Designing a nanobody against S100-A4

This site on dog (Canis lupus familiaris) S100-A4 poses a mixed chemical problem. Its helices present leucine, phenylalanine and methionine alongside charged side chains, and a neighboring loop carries lysine and arginine. A binder has to cover oily surface without leaving polar groups stripped of water and short of partners.

The target sequence: MTFPLEKALDVMVSTFHKYSGKEGDKFKLNRSELKELLMRELPSFLGKRTDEAAFQKLMSNLDSNRDNEVDFQEYCVFLSCVAMMCNEFFEGFPDKQPRKK

The starting binder, a 125-residue nanobody: QVQLVETGGGLVQPGGSLRLSCTASGFTFSKANMNWVRQAPGKGLEWLSGITQLFDLTYYADSVKGRFTISRDNAKNTLYLQMNSLQPDDTAVYFCAKEKGPYLFYGGIENMDIWGQGTQVTVSS

Computed backbone of the complex, before any changes:
Amino acid sequence: MTFPLEKALDVMVSTFHKYSGKEGDKFKLNRSELKELLMRELPSFLGKRTDEAAFQKLMSNLDSNRDNEVDFQEYCVFLSCVAMMCNEFFEGFPDKQPRKK
Amino acid sequence: QVQLVETGGGLVQPGGSLRLSCTASGFTFSKANMNWVRQAPGKGLEWLSGITQLFDLTYYADSVKGRFTISRDNAKNTLYLQMNSLQPDDTAVYFCAKEKGPYLFYGGIENMDIWGQGTQVTVSS
């Protein structure tokens, strides 16, 4: 990849298929596959509460068609939401972040 | 100027209810993970509940699950904690706090970068 944004899109697509191809429908993520994707590929965004209830609540919000799986479109919407979270963090905070004792 | 101001504390009898409010200014309230934390006399900080920026997912410590309800009103930049079935061991100073990191879930108490001054809740007969 010669252009970073094109590489980022390629990584985004390939990451989905890496996890969706493990069980059942090769083009959708079930809850277990979504959890694994998040834990392995986005661990810094998960925080401290990574129990099964947390992932179920997230899954319920992503699964707009209520088939208990996340299709590629829902995954892309989710990543856009995460990107917007990162953009808010970038814009809304000074270079020096206060540290807790 | 970034600021969190808690109100709604006071004296209440065991079994009673209180609703705490936390008014935010100086940041985009709807884009922040917000939390309630308390400190009982002689004890450390205890995280109670959080509400996430993404999807308004709510989380509760086991000690308050079923009795307390977190919510927020983004139009009023206000975070709420409805506290029911209060007992003497709920006596504490209650703080609202803003998380600094973009976490999908609760990021941990060490990630709270803005704190209110707290409001006293006293549960006694």
């Amino acid at each position: 990849m010669t252009f970073p944004l094109e590489k980022a899109l390629d990584v985004m697509v390939s990451t989905f298929h890496k996890y969706s191809g493990k069980e059942g429908d090769k083009f959708k993520l079930n809850r277990s596959e979504l959890k694994e994707l998040l834990m392995r590929e986005l661990p810094s965004f998960l925080g401290k509460r990574t129990d099964e209830a947390a992932f179920q609540k997230l899954m319920s919000n992503l699964d707009s068609n209520r088939d208990n799986e996340v299709d590629f479109q829902e995954y892309c919407v989710f990543l856009s939401c995460v990107a917007m979270m990162c953009n808010e963090f970038f814009e809304g905070f000074p270079d020096k972040q206060p540290r807790k004792k | 100027q970034v600021q969190l101001v808690e109100t709604g504390g006071g004296l209440v009898q065991p079994g009673g209810s209180l609703r705490l409010s936390c008014t935010a200014s100086g940041f985009t309230f709807s884009k922040a993970n917000m939390n309630w934390v308390r400190q009982a006399p002689g004890k450390g900080l205890e995280w109670l509940s959080g509400i996430t920026q993404l999807f308004d997912l709510t989380y509760y410590a086991d000690s308050v699950k079923g009795r307390f309800t977190i919510s927020r009103d983004n139009a009023k930049n206000t975070l709420y904690l409805q506290m029911n079935s209060l007992q003497p061991d709920d006596t504490a100073v209650y703080f609202c706090a803003k998380e600094k990191g973009p976490y999908l879930f609760y990021g941990g108490i060490e990630n709270m970068d803005i704190w209110g001054q707290g409001t006293q809740v006293t549960v006694s007969s």

All structures and binding effects here are computed, and would need testing by experiment. Numbering is sequential along each chain and follows no antibody scheme. Residues belong to the binder unless marked as the target's, and CDR1 to CDR3 are the binder's variable loops. Each mutant is built on the running best, initially the starting design.

1. M112E replaces a CDR3 methionine that has no steady target contact. This binder is predicted to bind about as strongly as the running best, so the mutation is not kept. The glutamate finds no partner either, which may explain the indifference, and the contacts that appear elsewhere bring no clear benefit.

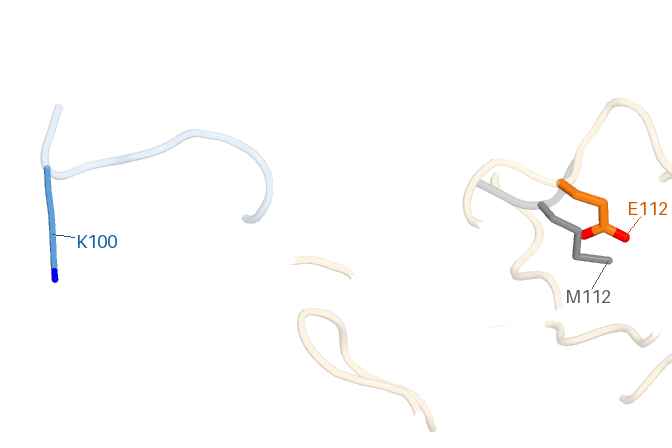
M112E is shown with target K100, with the old side chain gray, the new one orange and target residues blue. In every panel, a dashed line is a polar contact in that particular model; some don't hold up in repeat predictions, and the text doesn't count them.

2. Y106G+G107P alters CDR3, where Y106 lies against target R49 and forms a backbone hydrogen bond with target K48, while G107 grazes target G47 and K48. The modelled hold is slightly looser, and the running best stands. No reliable pose emerges, so the lost ring and proline's restricted backbone are only possible causes.

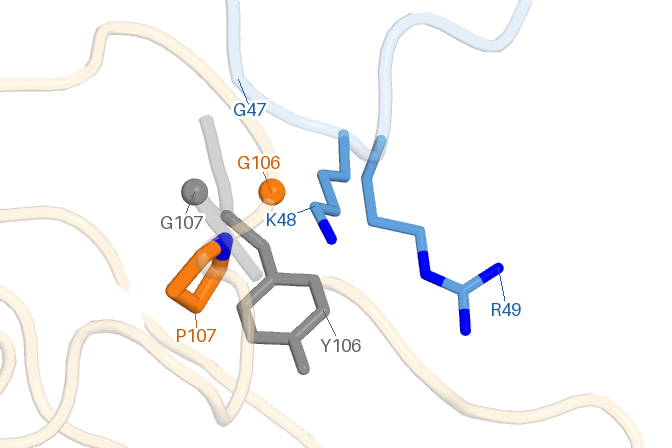
Y106G+G107P is shown with target G47, K48 and R49.

3. L104Q+F105Y changes two hydrophobic CDR3 residues. L104 touches target F45, F78 and M85, and F105 sits among target L46, A54, F55 and L58. The prediction is a loss of affinity, and the pair is dropped. The new arrangement is uncertain, but burying an amide or hydroxyl among such oily neighbors is probably costly.

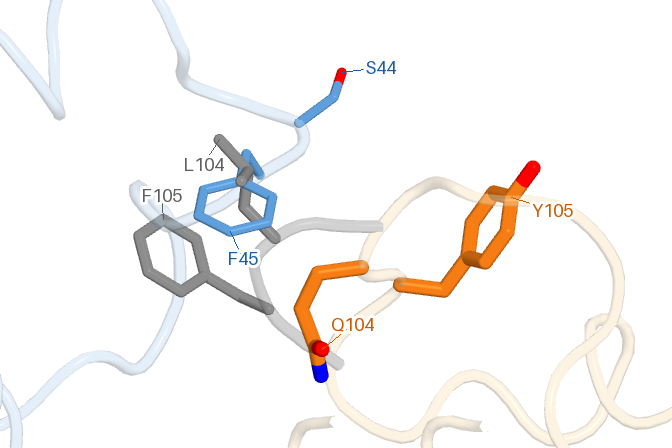
L104Q+F105Y is shown with target S44 and F45, with the old binder laid onto the new pose.

4. G108D puts an aspartate in place of a CDR3 glycine that just brushes target K48. The mutant is expected to associate less readily than the running best and is set aside. Its pose is unresolved. A nearby lysine does not guarantee a useful salt bridge, and the loop may need glycine's small size or flexibility.

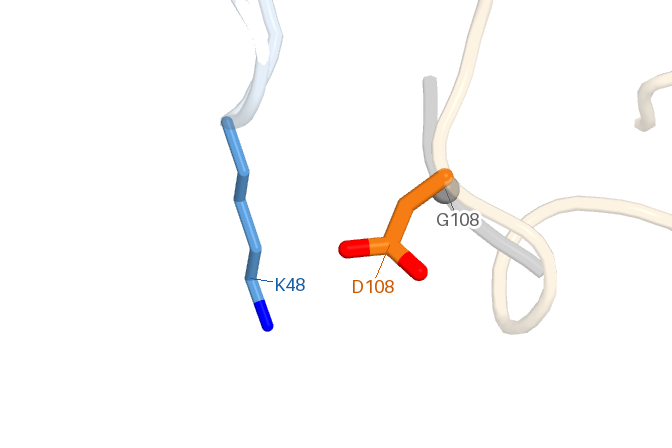
G108D is shown with target K48.

5. Y103G+Y106G removes the CDR3 rings that rest on target F45 and G47 and on target R49, respectively. This weakens predicted affinity, so both tyrosines stay. There is no dependable structure to inspect, though lost packing and a floppier loop are both plausible.

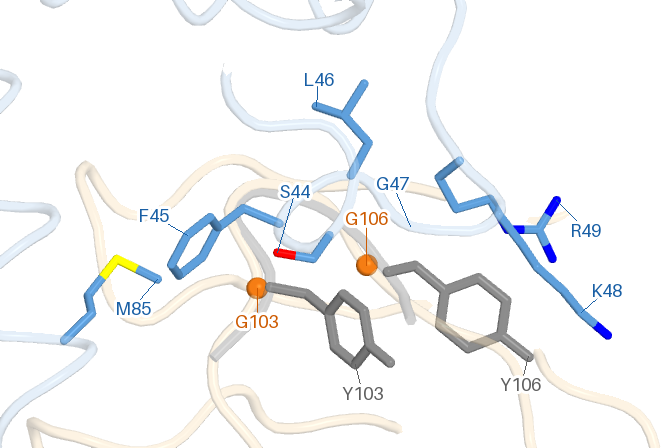
Y103G+Y106G is shown with target S44 through R49 and M85.

6. K31R+E110D preserves both charges. K31 in CDR1 leans on target E88, and E110 in CDR3 forms a salt bridge with target K48. The change hardly alters computed affinity and is not adopted. R31 gains a salt bridge to target E88, while the shorter D110 loses its partner, so a gain and a loss may cancel.

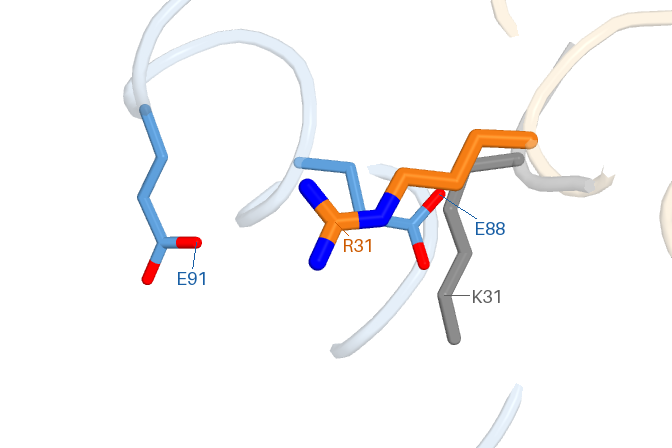
K31R is shown with target E88 and E91.

7. F105L+M112D shrinks the side chain nestled among target L46, A54, F55 and L58, and adds an acid at the noncontacting position 112. This binder is predicted to bind more weakly and is discarded. No trustworthy pose results. Since glutamate is tolerated at 112, the missing ring is the likelier cause, although it is not tested alone.

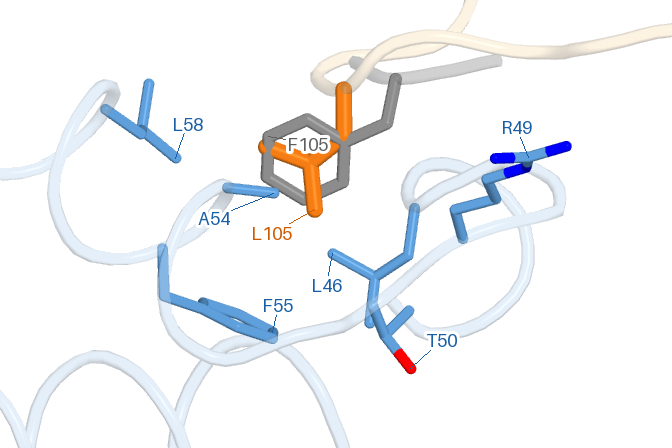
F105L is shown with target L46, R49, T50, A54, F55 and L58.

8. K31R+Y59Q changes the lysine beside target E88 and a CDR2 tyrosine that rests on target A54. The modelled hold is far firmer, and this mutant becomes the running best. R31 forms a salt bridge with target E88, while Q59 lies along target R49 and hydrogen-bonds to its backbone. That same target arginine gains a backbone hydrogen bond from binder Y60 and a salt bridge with binder D62. These polar links plausibly drive the gain, but this mutant cannot divide the credit between its mutations.

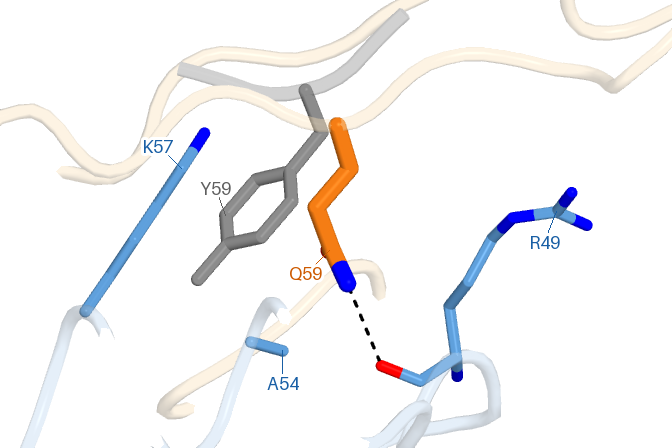
Y59Q is shown with target R49, A54 and K57.

9. Q59E+G107D puts acids in place of the glutamine bonded to target R49 and the glycine skimming target G47 and K48. The prediction is a large loss of affinity, and neither is kept. The pose is too uncertain to interpret. Glutamate cannot donate a hydrogen bond as glutamine does, and aspartate may crowd the loop, either of which could outweigh attraction to the target's positive charges.

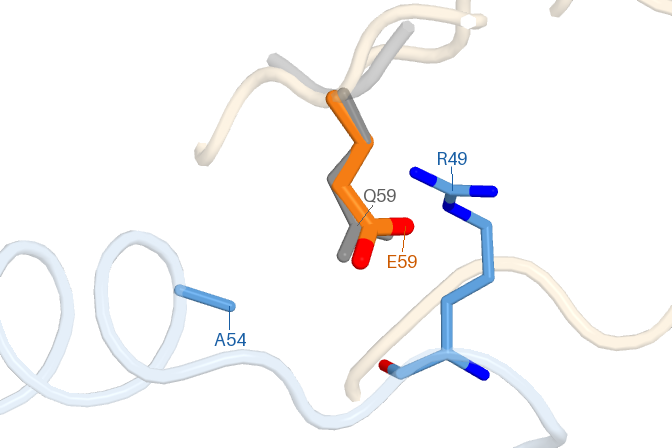
Q59E is shown with target R49 and A54.

10. Y103G, now alone, removes the ring lying on target F45 and G47. The mutant is expected to associate less readily, so Y103 stays. Glycine only grazes target F45 and M85. Although some contacts appear elsewhere, binder L54 leaves target F78 and M85, and binder T58 loses its backbone bond to target K57. The ring may therefore help seat CDR2 as well as its own loop.

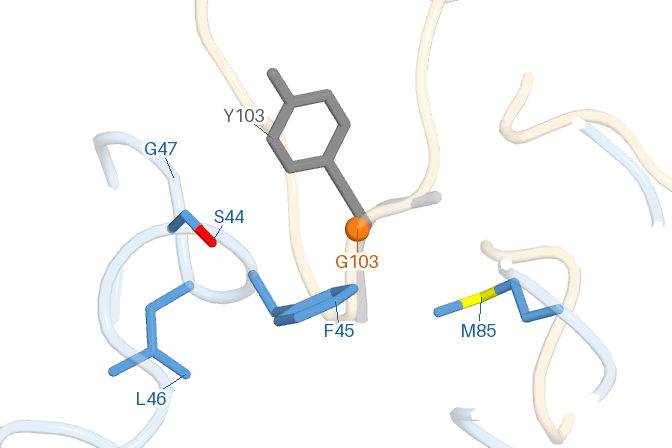
Y103G is shown with target S44 through G47 and M85.

11. P102N replaces a CDR3 proline touching target F45, M85 and F89. It slightly improves predicted affinity and joins the running best. Asparagine still meets target F45 and M85 and adds a hydrogen bond to the latter's backbone, which proline cannot donate. That bond may roughly offset lost packing, but contacts also shift elsewhere, leaving the small gain hard to assign.

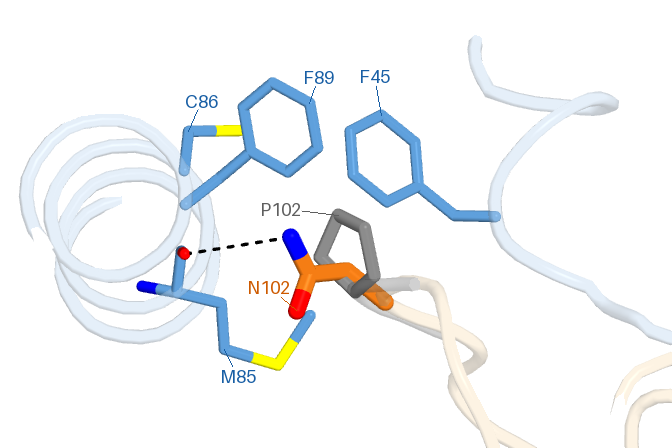
P102N is shown with target F45, M85, C86 and F89.

12. A32S+I109M changes residues in CDR1 and CDR3 that make no lasting contact with the target. The pair slightly increases computed affinity and is carried forward. Neither new side chain engages the target steadily, so the contacts do not explain the result.

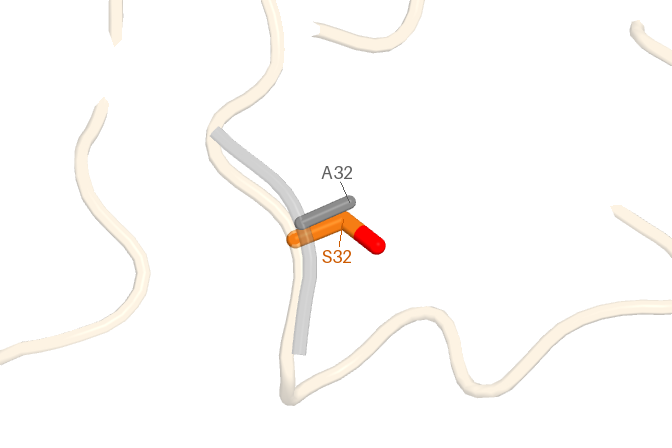
A32S is shown, with no target residue close enough to draw.

13. Q59Y restores tyrosine where glutamine lies against target R49 and bonds to its backbone. This binder is predicted to bind far more weakly, so Q59 stays. Tyrosine touches target R49 and A54 but lacks the hydrogen bond. Contacts also rearrange elsewhere, including loss of the salt bridge from binder R31 to target E88. This single reversal isolates position 59 and suggests that a well-placed amide is worth more here than a larger ring.

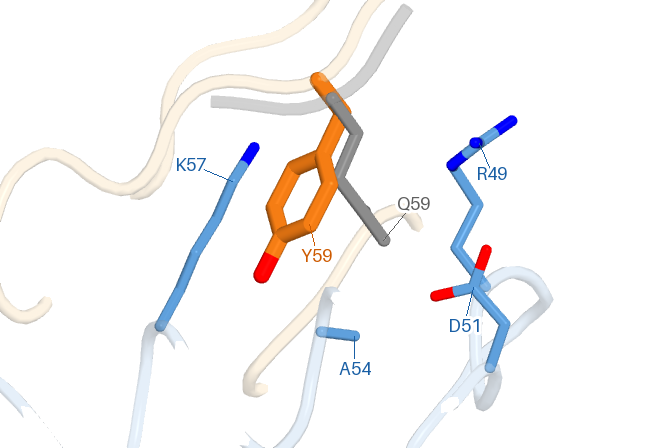
Q59Y is shown with target R49, D51, A54 and K57.

14. F55K+T58E introduces charges into CDR2, where binder F55 covers target L58, N61 and L62, and binder T58 bonds through its backbone to target K57. The modelled hold is looser, and the pair is rejected. E58 keeps the backbone bond. K55 hydrogen-bonds to the backbone of target N61 but gives up the leucines, making lost hydrophobic contact a likely cause, though neither mutation is isolated.

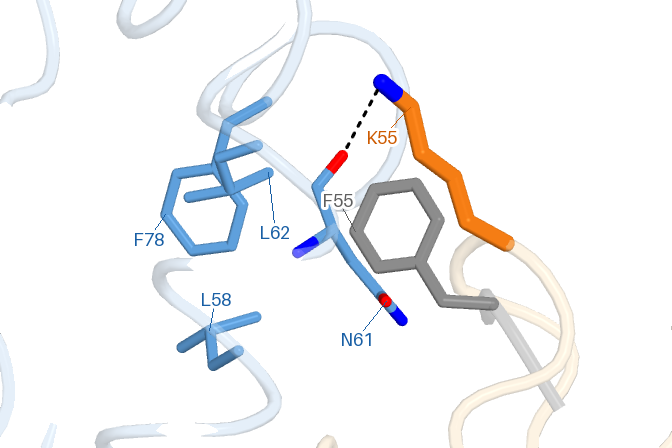
F55K is shown with target L58, N61, L62 and F78.

15. N102P returns proline in place of the asparagine that touches target F45 and bonds to target M85. The prediction is essentially no change in affinity, so N102 remains. Proline lacks the hydrogen bond but contacts target F45, M85, C86 and F89. Taken with mutant 11, this suggests that the two residues are nearly equivalent here.

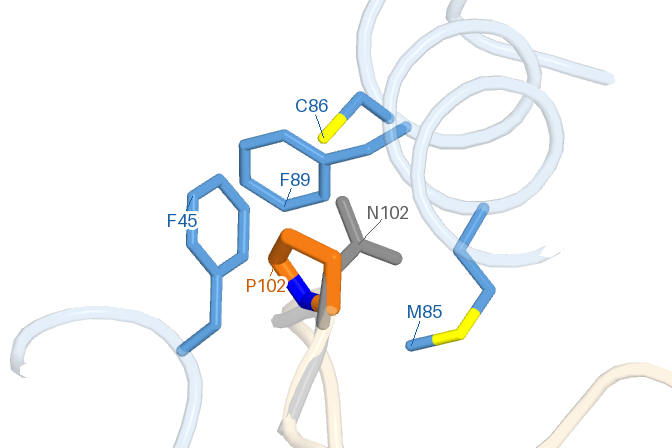
N102P is shown with target F45, M85, C86 and F89.

16. L54I+G108H reshapes a CDR2 leucine set against target F78, C81 and M85, and enlarges the glycine near target K48. The mutant is expected to associate far less readily and is not kept. No convincing pose is available. Isoleucine's branch near the backbone may fit poorly, or histidine may disturb the loop, as aspartate possibly does in mutant 4.

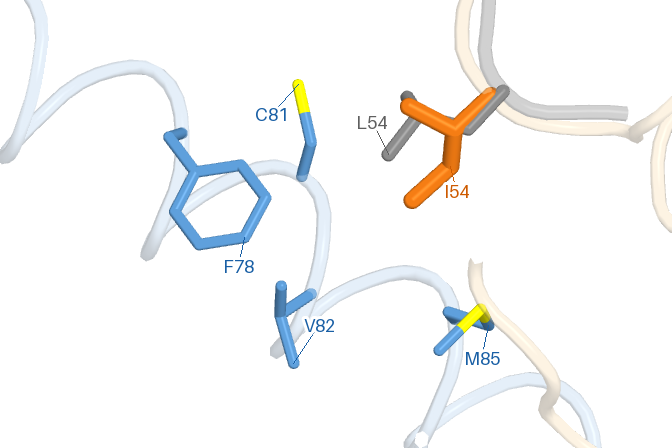
L54I is shown with target F78, C81, V82 and M85.

The overall best is mutant 12, which carries K31R+A32S+Y59Q+P102N+I109M. It is predicted to bind far better than the starting design, with moderate confidence in the modelled interface.

Its sequence: QVQLVETGGGLVQPGGSLRLSCTASGFTFSRSNMNWVRQAPGKGLEWLSGITQLFDLTQYADSVKGRFTISRDNAKNTLYLQMNSLQPDDTAVYFCAKEKGNYLFYGGMENMDIWGQGTQVTVSS

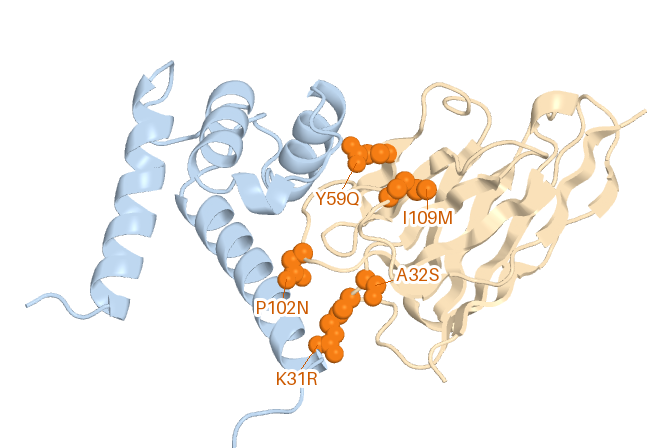
The whole final complex is shown with the target pale blue, the binder pale orange and side chains that differ from the start as orange spheres.

The predictions favor a hydrophobic center with precisely placed polar groups around it. Binder L54 and L104 cover the region around target F78, binder F55 and F105 meet target L58 and its neighbors, and the Y103 ring appears to support the arrangement. The backbone of binder residues 104 to 106 hydrogen-bonds to that of target F45, L46 and K48.

At the edge, the clearest preference is for glutamine at binder position 59, bonding to the backbone of target R49. Binder R31 and E110 pair with target E88 and K48, respectively, although their separate value is unproven, and position 102 accepts asparagine or proline. The predictions argue against stripping the CDR3 rings, making the hydrophobic center polar, replacing G108, or adding acids merely because the target loop is basic.